# Side-chain substitutions in a minibinder against a TetR-family regulator

The target was a bacterial transcriptional regulator of the TetR family, possibly a single domain of it: MASTTKQRLLDTGLSMLLKHGYHDLGIQALLEATHVPKGSFYHHFTNKEDFALQVIDEYMQEVHAGLDASLGDSRLSPLQRVRAFFELSREKYRREGYMGCLLGGLGQELAGVSEGFRRRIQSCFVAIVDRLTACLEEARQRGEIDREADPRELADLLLDCWEGAALRSRLKRDPAPLNAMLDFYFTAVVTR

The starting design was a 63-residue minibinder: FFAEKDREEARKIRDELGMDFSNNELRKVYFIYELLLIRNGKDLSEEELMKETREYLEELKKQ

This is the structural model for those sequences.
């Protein structure tokens, strides 16, 4: 894959945001790491905030691609499709060294100090929940979950539990919290 | 793609499939391959995984 200067900055910025967070992200360090001149950075991005918001957008393109690949798999039942997305995400976290979810990390760092980031990160979570809800509704219609269950509540719970498990997995450097949450959710919570 | 190894693997998959992908399409293709590996890696060779990836892509395009 040929990378543009903009794409190289976004990819490196994503890694730096996962490792160090927004406040410790330095534009100069980013430029040095990517070998990009300062003028070239400001050709693409107005400032640090604009850069980080575009990194979030790039991250969401990856999330949506993962959802497309998993939720679109007609060979799996709807409930299996939902689980597959999180199994994919767990494998990505393993390869990345269990750095957790960008949205969860930035949300905790920035929600109290930046309305712009708060709104953007919240909209990202809503977009994910909406897609999970649609698939859980299909699961309900097919009898995989209780007819009286609320797919939106189940999707919210799943994502909330995942974010908590991702945090603990990062702290432990270990997939166990992710494994335990998925096993419990899909065998005890959603199938009751 | 965070890791250079992931970018290298995605390029290998693109080249093996012989298809031209946008960045978003390549992400989907890579994730399809990864899902198939997660579910079937012990039971399938790399060649079989690539064949399954192509078949899945063809099914997605029919939707």

The site was largely helical. Small and nonpolar target residues (Ala65, Gly66, Ala69, Ala84, Leu88) lay between charged ones, including Glu58, Glu62, Asp68, Asp73, Arg75, Glu91 and Arg95. The binder's second helix ran across this surface, flanked by its N-terminus and its first and third helices.

All structures and binding outcomes described here were computed rather than measured. Each step was compared with the baseline, the best design up to that point, and its substitutions were carried forward only if it became the new baseline.

## 1. Binder position 32

With leucine in place of Ile32, the bottom line was much poorer predicted binding. Ile32, in the second helix, had rested against target Ala69, whereas the variant could not be placed reliably on the target. The two residues are isomers, so side-chain shape presumably mattered more here than hydrophobicity.

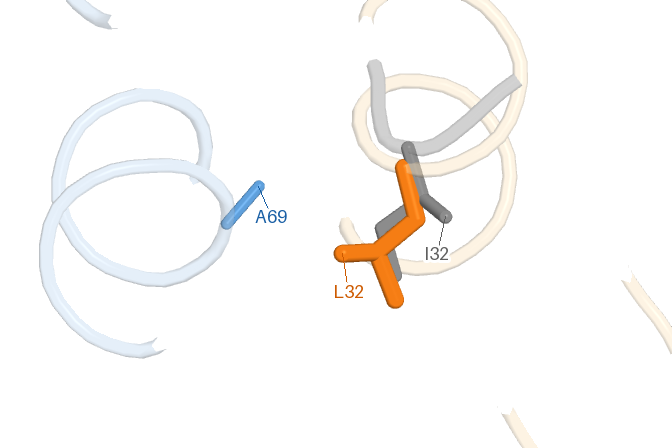
Leucine in place of Ile32 beside target Ala69, with the old side chain gray, the new one orange and the target's residues blue. The close-ups each come from a single predicted structure, whose polar contacts are dashed; the discussion ignores those that don't recur across predictions.

## 2. Binder positions 14, 31 and 39

Under glutamine in place of Arg14, proline in place of Phe31 and alanine in place of Arg39, modelled affinity moved sharply downward. No dependable binding geometry emerged. Arg14 had only grazed target Met1, but Phe31 had covered target Glu62, Ala65, Gly66 and Leu88, and Arg39 had paired with Asp73 and touched Leu76. Proline disrupts helices, making it a plausible but unisolated cause.

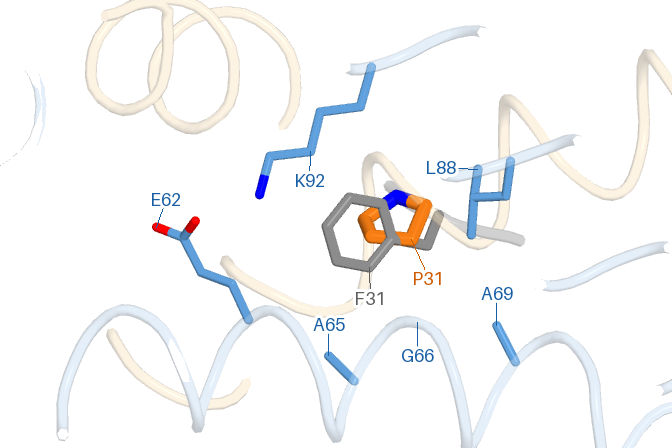
Proline in place of Phe31, with target Glu62, Ala65, Gly66, Ala69 and Leu88.

## 3. Binder positions 2 and 52

After methionine in place of Phe2 and serine in place of Glu52, predicted affinity was lower. The variant's position on the target was uncertain. Phe2, in the N-terminal loop, had lain against target Leu14 and Tyr59, while Glu52, in the third helix, had formed a salt bridge with Arg75. Losing either the ring or the charge could have been responsible.

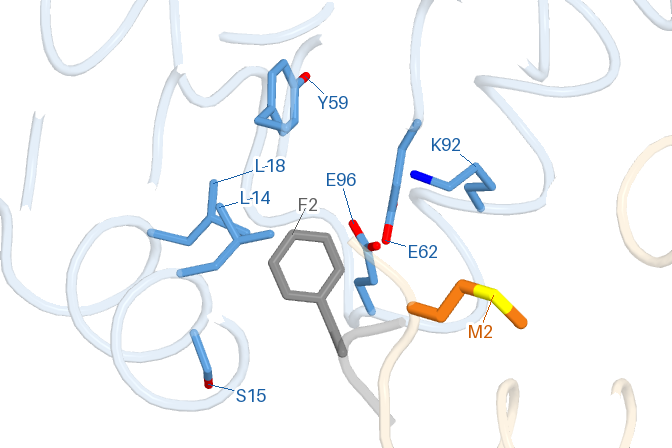
Methionine in place of Phe2, laid onto the earlier design's pose, with target Leu14, Leu18, Tyr59 and Glu62.

## 4. Binder positions 28, 56 and 63

The outcome of methionine in place of Lys28, arginine in place of Tyr56 and serine in place of Gln63 was a less stable modelled complex. Met28 touched target Ala65 but lacked lysine's salt bridge to Asp68. Arg56 traded hydrogen bonds to the target backbone at Ala69 and Asp73 for a salt bridge with Asp73, close to the like-charged Arg75. Ser63 lost a marginal contact, and binder Phe2 left target Leu14 and Tyr59. These effects could not be separated.

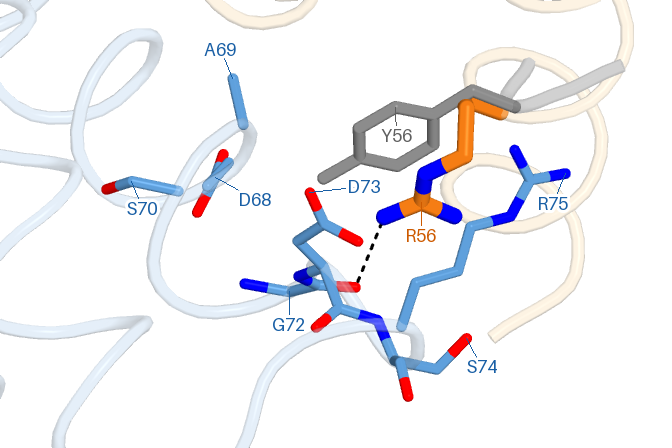
Arginine in place of Tyr56, with target Ala69, Asp73 and Arg75.

## 5. Binder position 34

As a result of serine in place of Glu34, predicted affinity decreased greatly. Glu34, in the second helix, had formed a salt bridge with target Arg95 despite the nearby negative charge of Glu91. The serine variant had no trustworthy docked arrangement. Serine is short, uncharged and a weaker helix former, and any of these properties might have contributed.

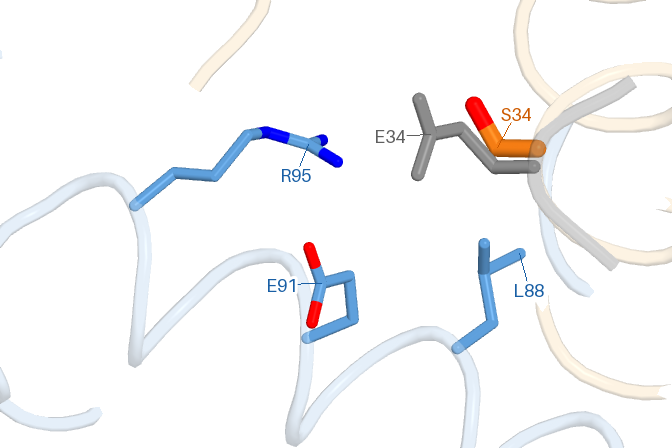
Serine in place of Glu34, with target Leu88, Glu91 and Arg95.

## 6. Binder position 26

With isoleucine in place of Leu26, the prediction came down to poorer binding. Leu26 had made no persistent contact with the target, yet the variant could not be positioned with confidence. Lost contacts did not explain this, although β-branching may have disturbed the second helix.

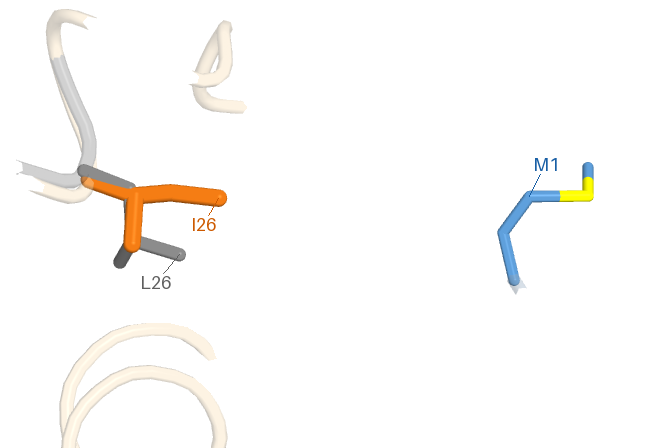
Isoleucine in place of Leu26, with target Met1.

## 7. Binder position 34

Under lysine in place of Glu34, computed affinity scarcely moved, and the baseline kept glutamate. Lys34 sat near the like-charged target Arg95, but binder Glu9 took over the salt bridge and binder Lys5 also met Arg95. Since lysine was tolerated and serine was not, length or helix preference appeared more important than negative charge.

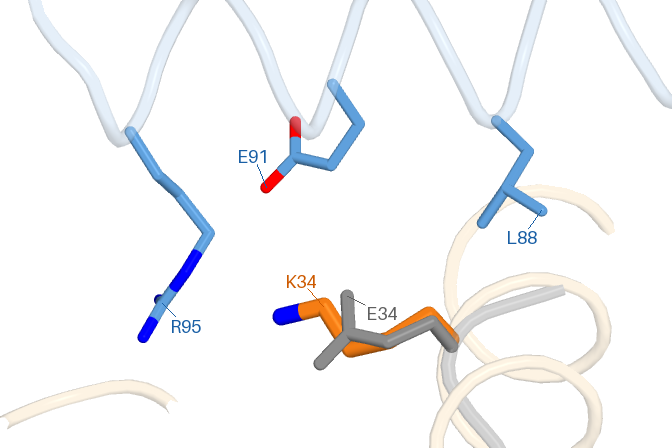
Lysine in place of Glu34, with target Leu88, Glu91 and Arg95.

## 8. Binder position 57

After phenylalanine in place of Leu57, predicted affinity was much higher, and this variant became the baseline. Neither residue, in the third helix, made sustained contact with the target. Elsewhere, binder Arg27 gained contact with target Ala65 while losing its hydrogen bond to Gln61, and binder Leu60 reached target Asp68. The larger ring may have acted indirectly, by adjusting the packing of the binder's helices.

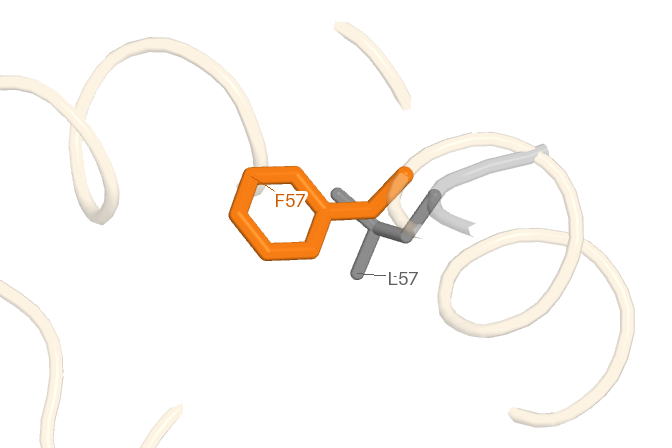
Phenylalanine in place of Leu57, with no target residue close enough to be drawn.

## 9. Binder positions 27, 32 and 34

Glutamate in place of Arg27, leucine in place of Ile32 and leucine in place of Glu34 strongly destabilized the predicted complex. Arg27 had paired with target Glu58, whereas Glu27 put negative charge beside both Glu58 and Glu62. Leu32 still touched target Ala69, and Leu34 met Leu88 but could not form the salt bridge with Arg95. Repulsion was a likely contributor, although Leu32 had already been costly alone.

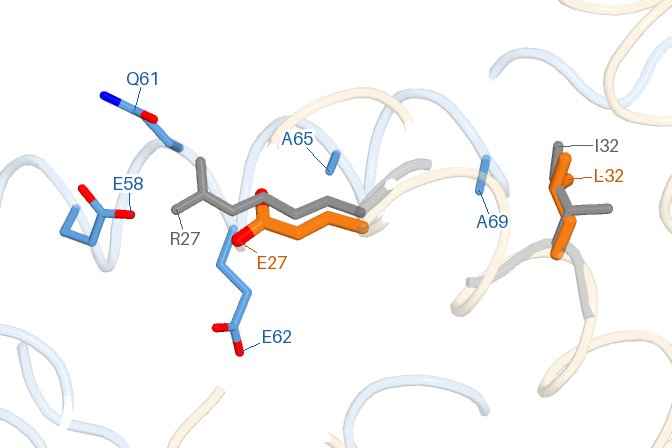
Glutamate in place of Arg27 and leucine in place of Ile32, with target Glu58, Gln61, Glu62, Ala65 and Ala69.

## 10. Binder position 6

As a result of alanine in place of Asp6, modelled affinity decreased. Asp6, in the first helix, had formed a salt bridge with target Arg95, and alanine made no lasting contact. Binder Phe2 also lost target Leu14, and binder Ile32 lost Ala69, suggesting that the charge pair had helped to seat this baseline.

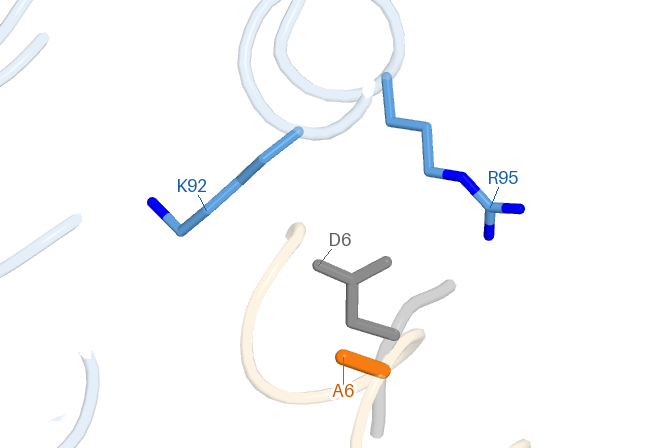
Alanine in place of Asp6, with target Lys92 and Arg95.

## 11. Binder position 35

The bottom line on glycine in place of Leu35 was far poorer predicted binding. Leu35 had extended from the second helix onto target Ala69, Ser70, Ala84 and Leu88, whereas glycine only brushed Leu88. Binder Arg27 also drew away from target Gln61 and Ala65. Removing the side chain probably left a gap and loosened the helix.

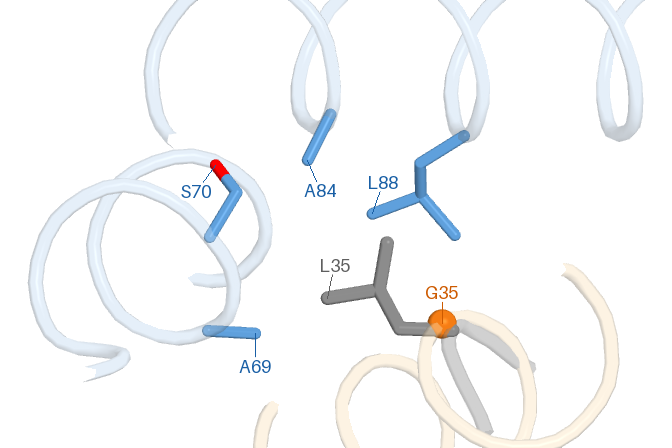
Glycine in place of Leu35, with target Ala69, Ser70, Ala84 and Leu88.

## 12. Binder positions 34, 36 and 60

Under aspartate in place of Glu34, phenylalanine in place of Leu36 and methionine in place of Leu60, expected affinity moved steeply downward. The binder's placement became unreliable. Previously, Glu34 had paired with target Arg95, Leu36 had skimmed Arg75, and Leu60 had rested on Asp68 and Gly72. Aspartate's shortness fitted the earlier results at position 34, but its effect was not isolated.

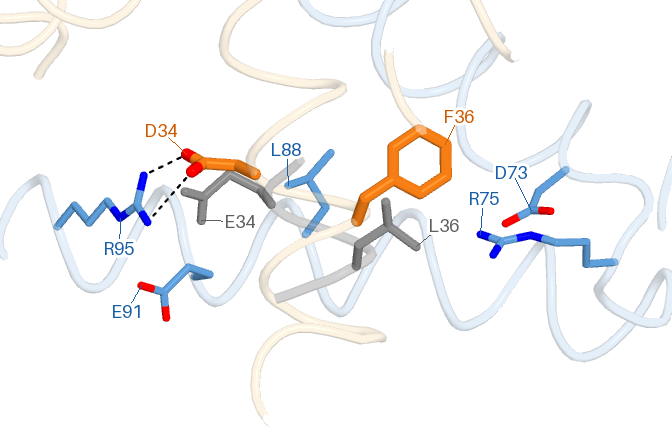
Aspartate in place of Glu34 and phenylalanine in place of Leu36, with target Asp73, Arg75, Leu88, Glu91 and Arg95.

## 13. Binder position 36

After threonine in place of Leu36, predicted affinity was lower. Only a faint contact with target Arg75 disappeared, which hardly explained the decline. A small, polar, β-branched residue may have supported the second helix less well.

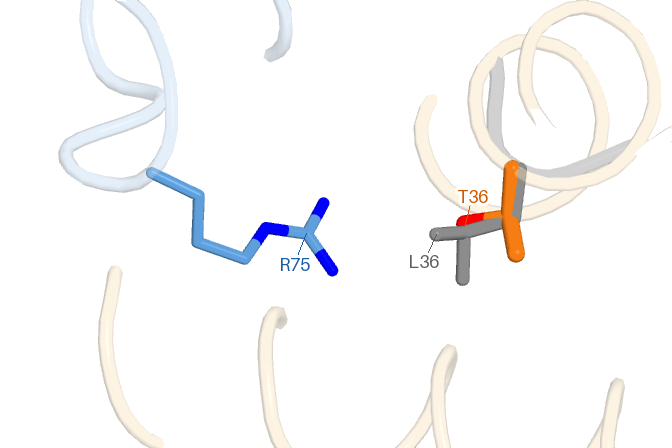
Threonine in place of Leu36, with target Arg75.

## 14. Binder positions 35 and 56

Asparagine in place of Leu35 and arginine in place of Tyr56 together stabilized the modelled complex, giving a new baseline. Asn35 gave up target Ala69 and Ala84 but kept Leu88, and its amide hydrogen-bonded to Ser70. Arg56 again exchanged backbone hydrogen bonds for a salt bridge with target Asp73, beside Arg75, and binder Phe31 reached target Lys92. Polar pairing may have outweighed the lost packing. Neither substitution could be credited alone, and Arg56 had also featured in the decline at step 4.

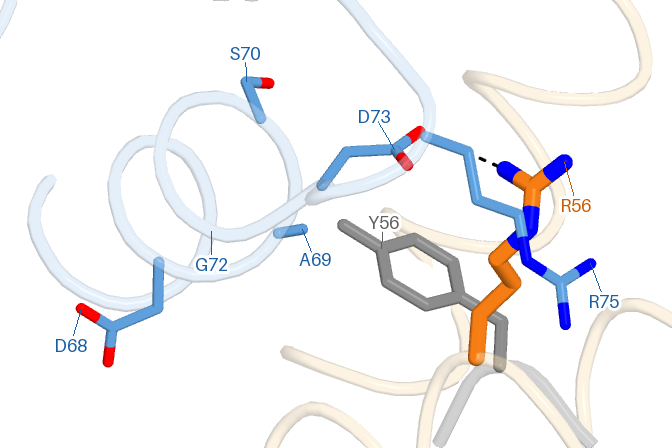
Arginine in place of Tyr56, with target Ala69, Gly72, Asp73 and Arg75.

## 15. Binder position 31

With tyrosine in place of Phe31, predicted affinity held about level, and the baseline kept phenylalanine. Both rings covered target Glu62, Ala65, Gly66, Leu88 and Lys92. The added hydroxyl was accommodated but found no hydrogen-bonding partner on the target.

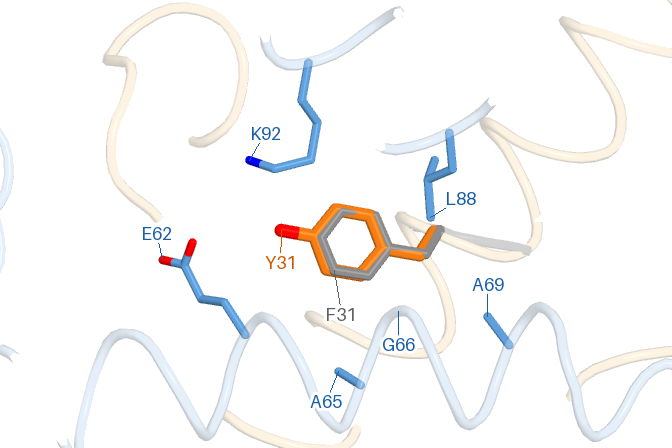
Tyrosine in place of Phe31, with target Glu62, Ala65, Gly66, Leu88 and Lys92.

## 16. Binder positions 28, 31 and 59

With isoleucine in place of Lys28, tyrosine in place of Phe31 and aspartate in place of Glu59, the net result was improved predicted binding and a new baseline. Ile28 surrendered the salt bridge to target Asp68 but extended its packing to Ala69. Tyr31 now hydrogen-bonded to target Glu62, and Asp59 preserved the pairing with Arg75. Binder Phe2 shifted from target Ser15, Leu18 and Glu96 to Leu10, Glu58 and Tyr59. Because tyrosine alone had been neutral, the gain probably required at least one of its companions.

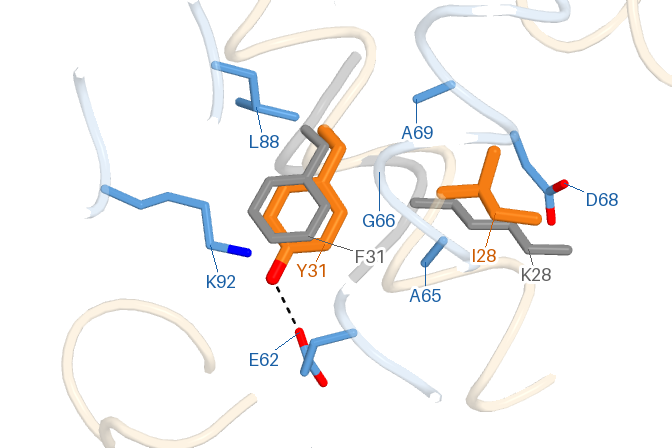
Tyrosine in place of Phe31 and isoleucine in place of Lys28, with target Glu62, Ala65, Asp68, Ala69 and Leu88.

## 17. Binder positions 35, 60 and 63

Under leucine in place of Asn35, histidine in place of Leu60 and leucine in place of Gln63, computed affinity moved far downward. Leu35 recovered its earlier packing but lost the hydrogen bond to target Ser70. His60 leaned on target Asp68, and Leu63 touched Gly72 without glutamine's hydrogen bond to its backbone. Binder Arg27 also lost its salt bridge to target Glu62. Leucine had served at position 35 in earlier baselines, so its return could not be assumed to be the cause.

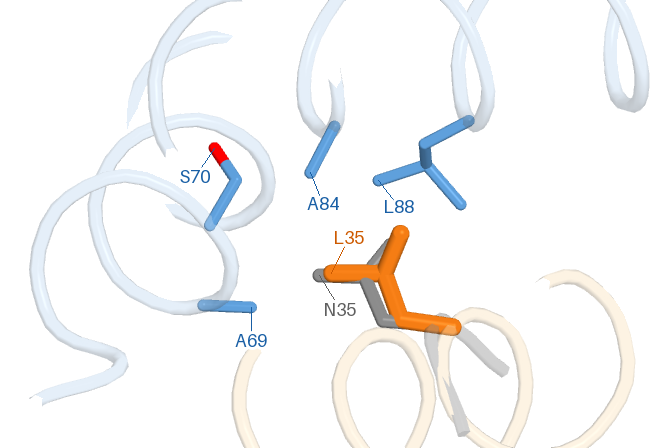
Leucine in place of Asn35, with target Ala69, Ser70, Ala84 and Leu88.

## The resulting design and the preferences of the target

The best design overall was the baseline from step 16: FFAEKDREEARKIRDELGMDFSNNELRIVYYIYENLLIRNGKDLSEEELMKETRERFEDLKKQ

It carried Ile28, Tyr31, Asn35, Arg56, Phe57 and Asp59. It was predicted to bind far better than the starting design, through a confidently modelled interface.

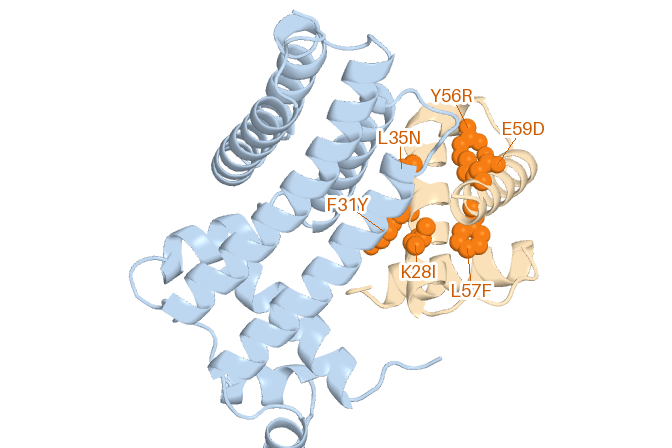
The whole final complex, with the target pale blue, the binder pale orange and side chains that differ from the start as orange spheres.

The predictions favored a binder whose second helix carried the interface, with an aromatic ring at position 31 over target Ala65, Gly66 and Leu88, and isoleucine at 32 against Ala69. Position 35 needed a side chain reaching target Leu88, either leucine or, alongside Arg56, an asparagine bonded to Ser70. Position 34 accepted a long, charged residue of either sign. Binder Ile28, Ile38 and Phe2 extended the packing.

Around this center, the favored designs matched the target's charges: binder Arg27 faced Glu58 and Glu62, Arg56 faced Asp73, and acidic residues faced Arg75 and Arg95. Much of this evidence came from combined substitutions. Away from the contact surface, the largest single predicted gain came from phenylalanine at binder position 57.

The predictions argued against leucine at binder position 32, serine at 34, glycine at 35, alanine at 6, isoleucine at 26 and threonine at 36, each unfavorable alone. Less directly, they discouraged proline within the second helix and negative charge facing target Glu58 and Glu62.